The target was a bacterial Ig-like domain-containing protein, or possibly one domain of it: MASCKVYVNVMAEFTKDGRLLPRSFIWKDGQVYEIQRVTDVRRAASLKAGGVGIRYTCIVNGRESHLFYEDNNMWFVEER

The starting design was a minibinder of 92 residues: MSEKQIEKLRKFMDKEIEKDPELKKAFERFKKAAEELGEDVIIFPSGDNMWVETSGPMIAYLLTEEGKEFVSLYLRLIEEKKEEIKKLLEEQ

Backbone model:
């Protein structure tokens, strides 16, 4: 059974005004993906993967990805 | 930034934290939270910002009122020691 919910560790910055900005995430195999830019932040549900939390719409390798900070305090990426 | 530069910054910040009673107390609570969660946490200055490398539970802690206090104090220390941090990065 394929899963489109991939839990990741996140490297982030707290900016000098105290806001959290995710900068990269570490895939389960240890590979690091840099977030080139965060284009949207909102509370959302992942209809594909399940879960509710804060969705960061990110540009990764020139393509859009959704990174969720789930209400259970876990980070996951929606995989295609 | 190199692993050696990061380690220098972490050691410098740890030393400076020890000199500030309020920040030291907040840092002790942060370390206790990490130990209780069983999480590895790496923090260091990145320009004006506080870089954090950890899991979601530890990020959640840092977003609580208690955790935000530590974040705020750490960011203040970064600003206060801006020139010294810059010097450390130039020594390599």
């Amino acid at each position: 059974m394929a899963s489109c919910k991939v839990y990741v560790n996140v490297m982030a910055e707290f900016t000098k005004d105290g806001r959290l900005l995710p900068r990269s995430f570490i895939w389960k195999d240890g590979q690091v993906y840099e977030i080139q830019r965060v284009t949207d932040v909102r509370r959302a549900a992942s209809l594909k993967a399940g879960g509710v939390g804060i969705r960061y719409t990110c540009i990764v390798n020139g393509r859009e990805s959704h990174l969720f900070y789930e209400d259970n305090n876990m980070w996951f990426v929606e995989e295609r | 930034m190199s692993e050696k530069q990061i380690e220098k910054l972490r050691k410098f910040m740890d030393k400076e934290i020890e000199k500030d009673p309020e920040l030291k107390k907040a840092f002790e609570r942060f370390k206790k939270a990490a130990e209780e969660l069983g999480e590895d946490v790496i923090i260091f200055p990145s320009g004006d910002n506080m870089w954090v490398e950890t899991s979601g539970p530890m990020i959640a802690y840092l977003l609580t009122e208690e955790g935000k206090e530590f974040v705020s104090l750490y960011l203040r220390l970064i600003e206060e020691k801006k020139e010294e941090i810059k010097k450390l990065l130039e020594e390599q």

The site lay mostly on the target's strands. The stretch from Val10 to Lys16 offered backbone for pairing, the nonpolar Met11 and Phe14, and the acidic Glu13, with Arg23 nearby. Leu20, Tyr69, Asn73 and Trp75 added further nonpolar and hydrogen-bonding surface. All structures and outcomes described here were computed, and none was measured. The starting design had no reliable placement on the target. Each variant was compared with its parent, the best design up to that point.

After the substitution of Trp51 to Arg in its second strand, the binder was predicted to bind more tightly. A defined complex emerged, with Arg51 lying against the target's Glu13 and forming a salt bridge to it. That attraction apparently outweighed any repulsion from the target's nearby Arg23. The variant became the parent.

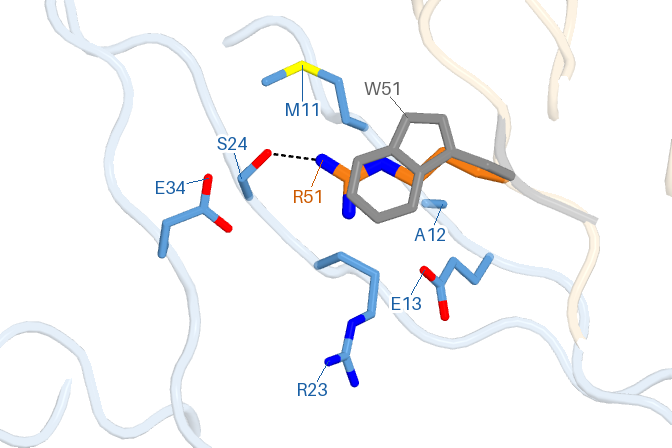
Trp51 to Arg, with the old side chain in gray, the new one in orange, and target residues including Glu13 and Arg23 in blue. These views use one predicted model apiece and draw its polar contacts as dashes; the text goes by what most predictions agree on, which may be fewer bonds.

Arg51 to Ile with Pro57 to Asp was a large gain for predicted binding. Ile51 gave up the salt bridge and rested on the target's Met11 and Glu13, while the binder's Ser46 lost its hydrogen bond to Glu13. In the third helix, Asp57 formed a hydrogen bond to the target's Asn73, which proline had only grazed. This bond was a plausible source of the gain, although neither substitution was tested alone. Both were carried forward.

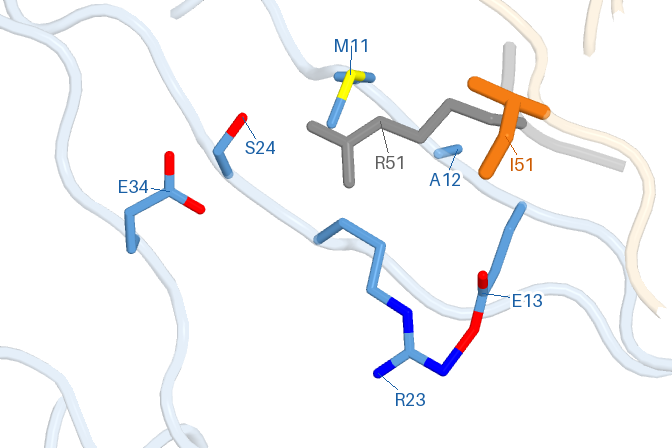
Arg51 to Ile, beside the target's Met11, Glu13 and Arg23.

Following Met50 to Ile and Leu63 to Ile, the modelled complex was far less stable. Both original side chains had lain against the target's Phe14, and Met50 had also paired with its backbone. The variant could not be placed reliably. Isoleucine branches close to the main chain and may have fitted poorly around the ring at either position.

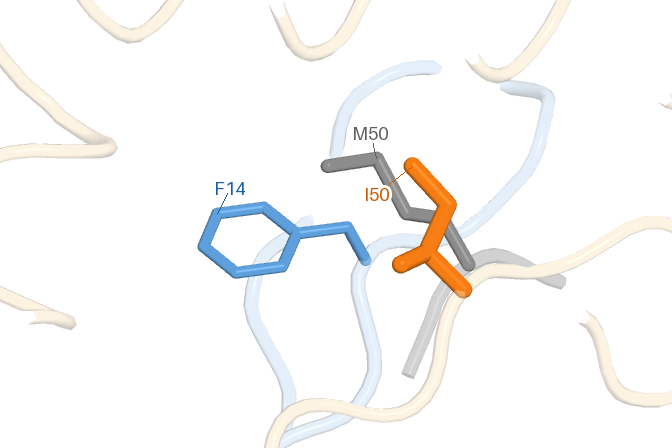
Met50 to Ile, beside the target's Phe14.

Val52 to Phe on the binder sent predicted binding far below that of the parent. This second-strand residue kept its backbone hydrogen bond to the target's Ala12 and extended its packing from Phe14 to Ala12, Glu13 and Leu20 as well. However, the binder's Asp57 lost its bond to the target's Asn73. The larger side chain probably shifted the partners out of their favored fit.

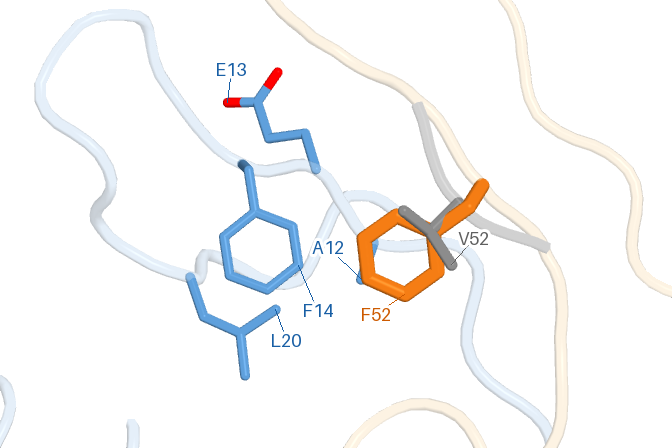
Val52 to Phe, among the target's Ala12, Glu13, Phe14 and Leu20.

If Phe27 to His and Ile51 to Arg were made, the prediction ran, binding would probably be improved. Position 27, in the second helix, had no lasting target contact in either form. Arg51 traded packing on the target's Met11 for the salt bridge to Glu13, and the binder's Ser46 regained its hydrogen bond to that glutamate. The restored polar contacts seemed the likelier cause, though an indirect effect of His27 remained possible. This variant became the parent.

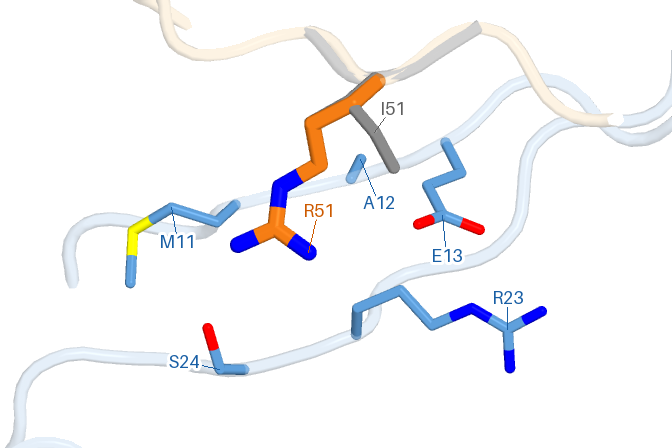
Ile51 to Arg, with the target's Met11, Glu13 and Arg23.

After Arg51 to Thr and Leu63 to Phe, the binder was expected to bind much more loosely. It no longer settled into a clear position. Threonine could not supply a salt bridge to the target's Glu13, and phenylalanine may have crowded the target's Phe14, where leucine had fitted. Either could have been responsible.

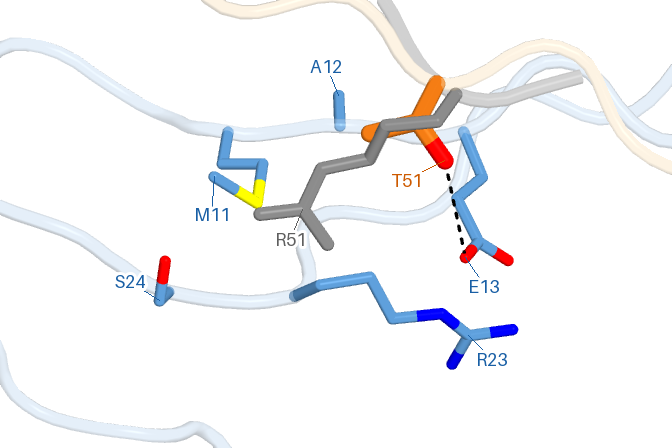
Arg51 to Thr, near the target's Met11, Glu13 and Arg23.

Met50 to Asp with Val52 to Ile was a heavy loss for computed binding. The parent used these positions to pair with the backbone of the target's Phe14 and Ala12 and to cover the Phe14 ring, whereas the variant had no dependable binding mode. A carboxylate beside a nonpolar ring would probably be costly, and the extra bulk at position 52 may have added strain.

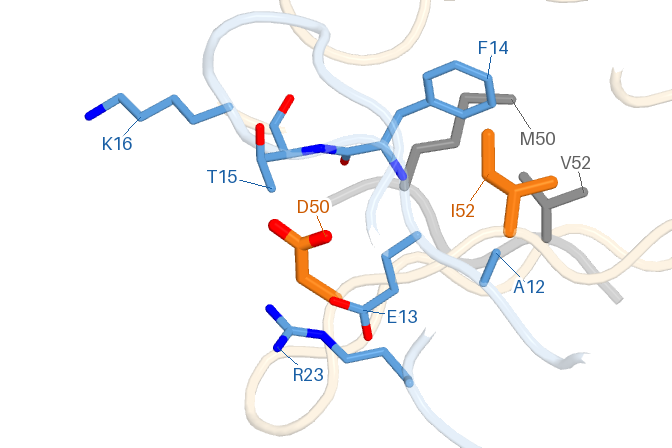
Met50 to Asp and Val52 to Ile, laid onto the parent's pose beside the target's Ala12 to Lys16.

Following Asp57 to Pro and Glu69 to Lys, the complex was predicted to be much less stable. Pro57 only brushed the target's Asn73 and Met74, without the former hydrogen bond. The binder's Gly56 and Ile59 also lost hold of the target's Tyr69, and its Asn49 lost a bond to the backbone of the target's Lys16. Binder position 69 had no persistent contact before or after, so suspicion fell mainly on the proline.

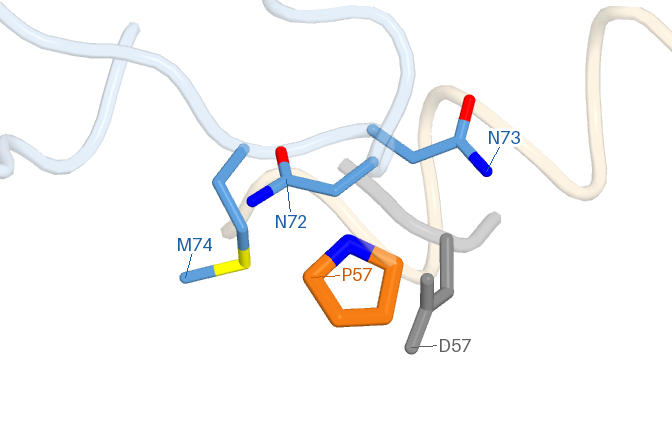
Asp57 to Pro, facing the target's Asn72, Asn73 and Met74.

Leu62 to Ile and Leu75 to Phe, in the binder's third and fourth helices, brought modelled binding sharply down. Ile62 still met the target's Phe14, and Phe75 reached that ring while keeping contact with Thr15 and Lys16. The binder's Asn49 and Val71, however, came away from Phe14, and its Ser46 lost the bond to the target's Glu13. Arg51 now lay against the target's Met11 and near the like-charged Arg23. The pattern suggested that added bulk had displaced useful neighbors.

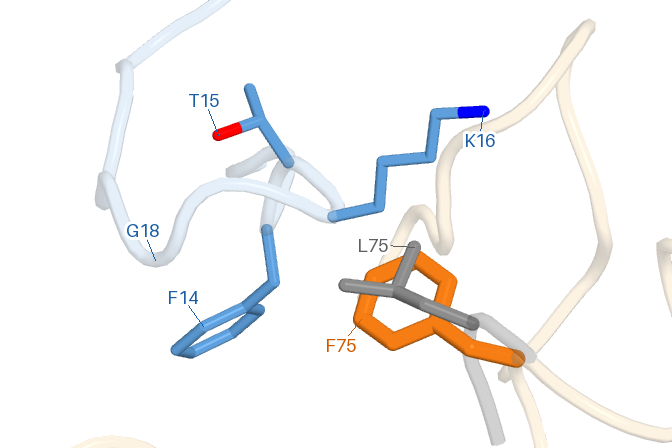
Leu75 to Phe, beside the target's Phe14, Thr15 and Lys16.

With Arg51 to Lys and Glu53 to Ile, binding was expected to be severely compromised. Lys51 still touched the target's Glu13 but made no salt bridge, and Ile53 lay on the target's Met11 as glutamate had. Lysine may have lacked the reach and geometry of arginine's guanidinium group, but these modest contact changes did not fully explain so large a loss.

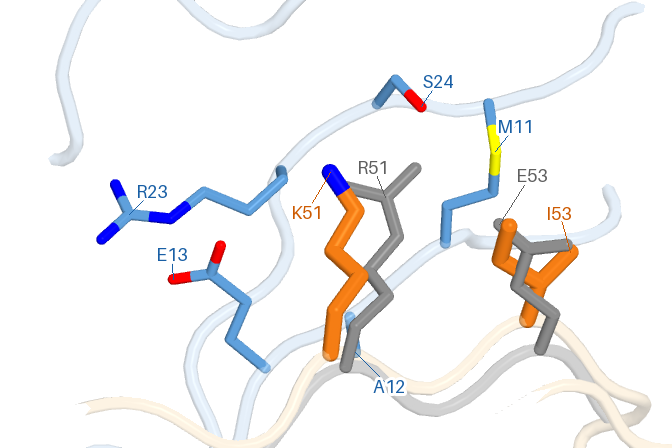
Arg51 to Lys and Glu53 to Ile, with the target's Met11, Glu13 and Arg23.

After Arg51 to Tyr and Gly56 to Trp, the binder was predicted to hold far more loosely. No convincing complex formed. Tyrosine removed the charge facing the target's Glu13. Gly56, in the third helix, had bonded through its backbone to the target's Tyr69, a close approach that probably left little room for an indole ring.

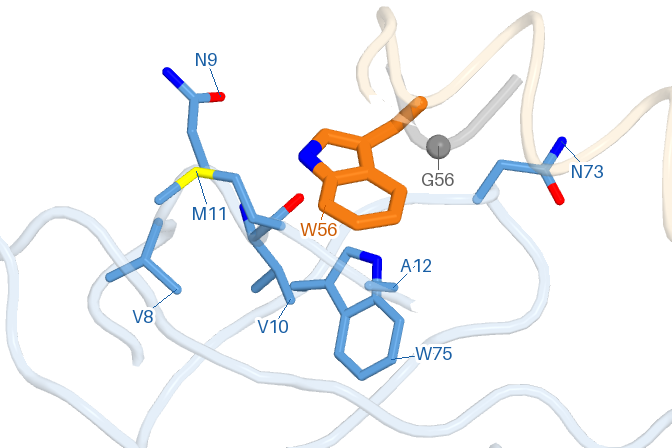
Gly56 to Trp, with target residues including Val10, Asn73 and Trp75.

Asn49 to Lys with Gly56 to Val was a large loss for modelled binding. Again the binder's position became uncertain. In the parent, Asn49 of the second strand had lain along the target's Glu13, Phe14 and Thr15, hydrogen-bonding to Glu13 and the Lys16 backbone. A lysine side chain cannot both donate and accept as that amide does, and valine may have obstructed the approach to the target's Tyr69.

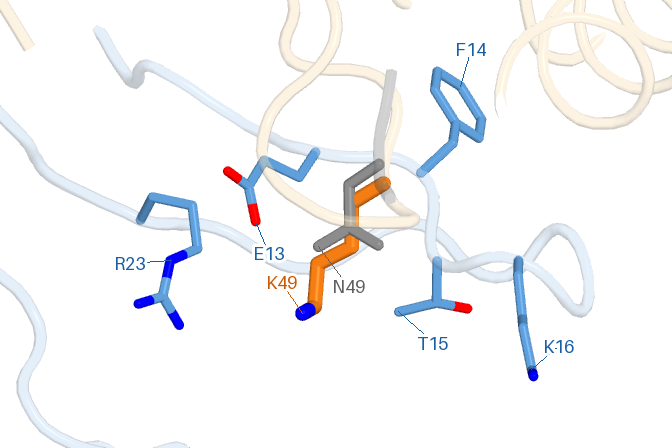
Asn49 to Lys, alongside the target's Glu13, Phe14, Thr15 and Lys16.

Following Phe44 to Tyr and Asp57 to Pro, the computed complex was far less stable. Tyr44, in the first strand, gained a glancing contact with the target's Met11, against which Arg51 now also rested. Proline again forfeited the hydrogen bond to the target's Asn73, and the added contacts apparently did not compensate.

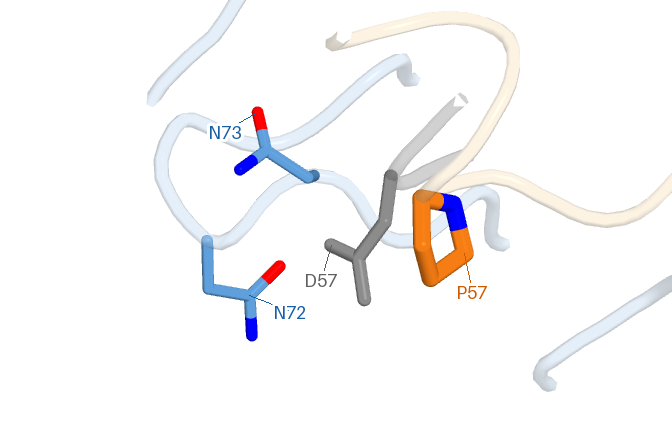
Asp57 to Pro, beside the target's Asn72 and Asn73.

Gly56 to Glu and Glu79 to Asp on the binder left predicted binding far below the parent's. Glu56 leaned on the target's Asn73 but lacked glycine's backbone bond to Tyr69. The binder's Ile59 and Glu53 lost their packing on the target's Tyr69 and Met11, respectively. Position 79 only skimmed the target's Lys16 in either form, so the new side chain at 56 was the likelier cause.

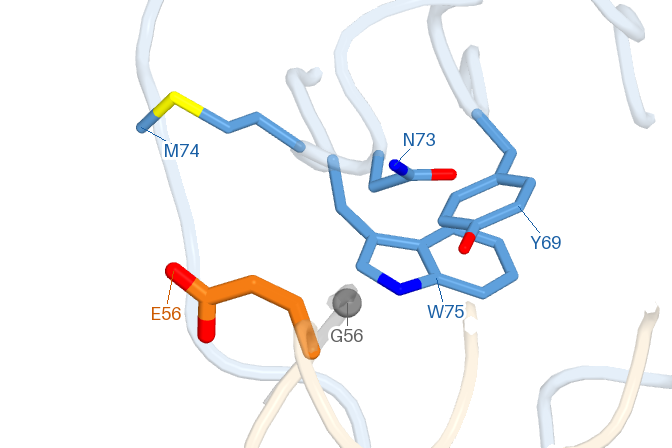
Gly56 to Glu, among the target's Tyr69, Asn73, Met74 and Trp75.

If Asp57 to Pro and Val71 to Ile were made, the prediction indicated, binding would be badly compromised. Pro57 rested on the target's Met74 instead of bonding to Asn73, and Ile71, in the fourth helix, stayed on the target's Phe14. The binder's Ile59 gained contact with that ring as Asn49 lost it. Leu75 left the target's Thr15 and Lys16, and Arg51 drew close to the target's Met11 and Arg23. Either substitution might have driven this rearrangement.

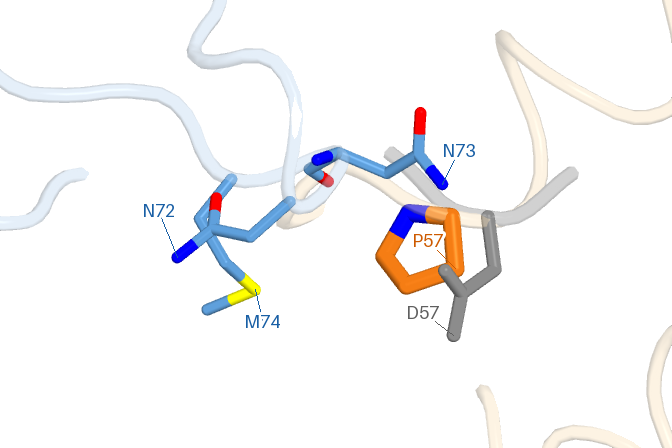
Asp57 to Pro, with the target's Asn72, Asn73 and Met74.

After Asp48 to Glu and Thr54 to Val, both in loops, the binder was predicted to bind more tightly. Asp48 had simply lain against the target's Lys16, whereas Glu48, longer by one methylene, also formed a salt bridge with it. Position 54 still only grazed the target's Val10. The binder's Val52 gained packing on the target's Ala12, while Arg51 lost its salt bridge to Glu13. The new ion pair plausibly helped, although its share was not isolated. Both substitutions were kept.

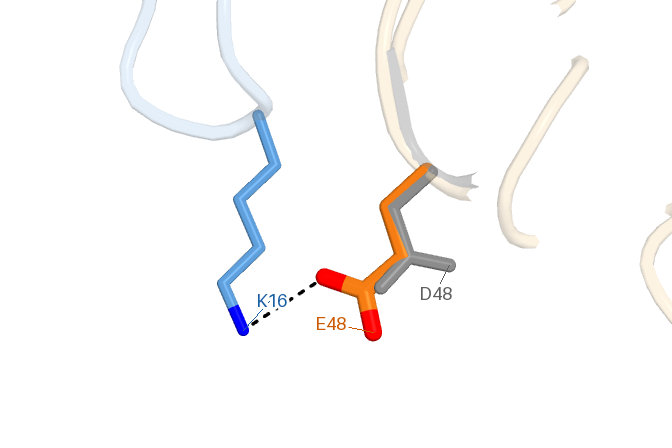
Asp48 to Glu, beside the target's Lys16.

Glu48 to Met with Leu63 to Pro was a large loss for predicted binding. The variant found no well-defined seat on the target. Methionine removed the charge paired with the target's Lys16, while proline replaced a side chain covering the target's Phe14 and may have distorted the third helix.

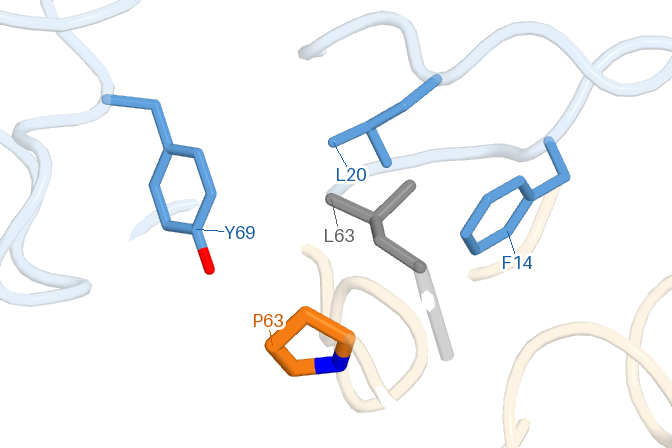
Leu63 to Pro, laid onto the parent's pose near the target's Phe14, Leu20 and Tyr69.

Following Asp57 to Ala and Leu75 to Met, the modelled complex was much less stable. Ala57 scarcely reached the target's Asn73, whereas Met75 kept leucine's contacts with the target's Thr15 and Lys16. The binder's Asn49 lost its bond to the Lys16 backbone, and Arg51 recovered its salt bridge to the target's Glu13. Since alanine suits a helix, the result suggested that losses at position 57 reflected the missing hydrogen bond more than proline's rigidity.

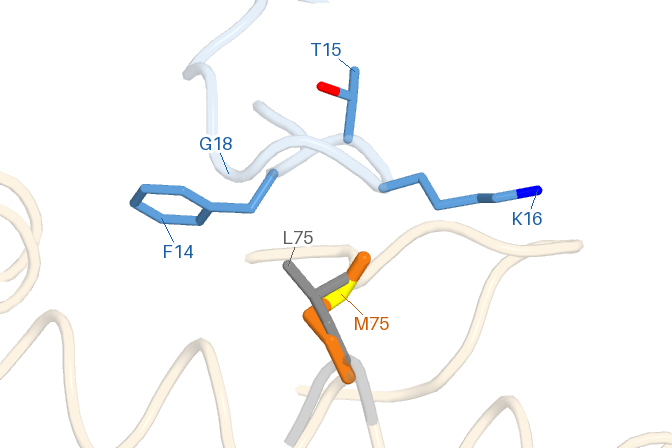
Leu75 to Met, beside the target's Phe14, Thr15 and Lys16.

The best design overall carried Phe27 to His, Asp48 to Glu, Trp51 to Arg, Thr54 to Val and Pro57 to Asp. It had a confidently modelled interface and was predicted to bind far better than the starting design. Its sequence was: MSEKQIEKLRKFMDKEIEKDPELKKAHERFKKAAEELGEDVIIFPSGENMRVEVSGDMIAYLLTEEGKEFVSLYLRLIEEKKEEIKKLLEEQ

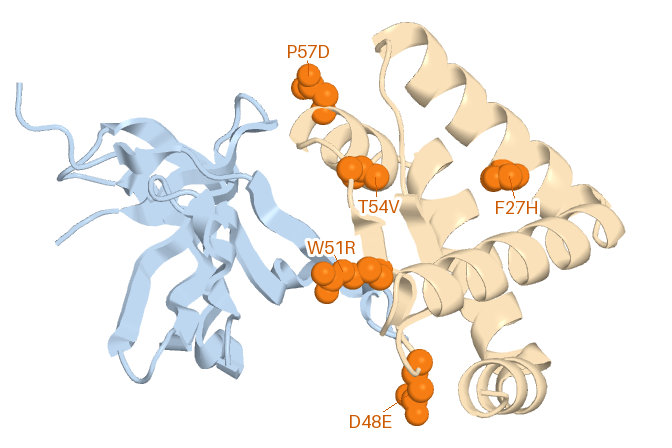
The whole final complex, with the target in pale blue, the binder in pale orange and the side chains that differ from the start as orange spheres.

The predictions favored a binder that paired a strand with the target's Ala12 and Phe14, through Val52 and Met50, and surrounded the Phe14 ring with those side chains and Leu62, Leu63 and Val71. Around this core they favored Ser46, Asn49 and Arg51 facing the target's Glu13, and Glu48 and Leu75 at the target's Lys16. Arginine appeared the best choice tried at position 51, although the final design did without its salt bridge. In the third helix, they favored Gly56 and Ala60 bonding through their backbones to the target's Tyr69, Ile59 covering the target's Leu20, Tyr69 and Trp75, and Asp57 bonding to the target's Asn73.

The predictions disfavored an aromatic ring at binder position 52. They also went against every variant that added a side chain at 56, removed Asp57 or reshaped the packing around the target's Phe14, though that evidence came largely from paired substitutions. On the whole they preferred a close nonpolar fit, edged with polar groups of suitable length, to additional bulk.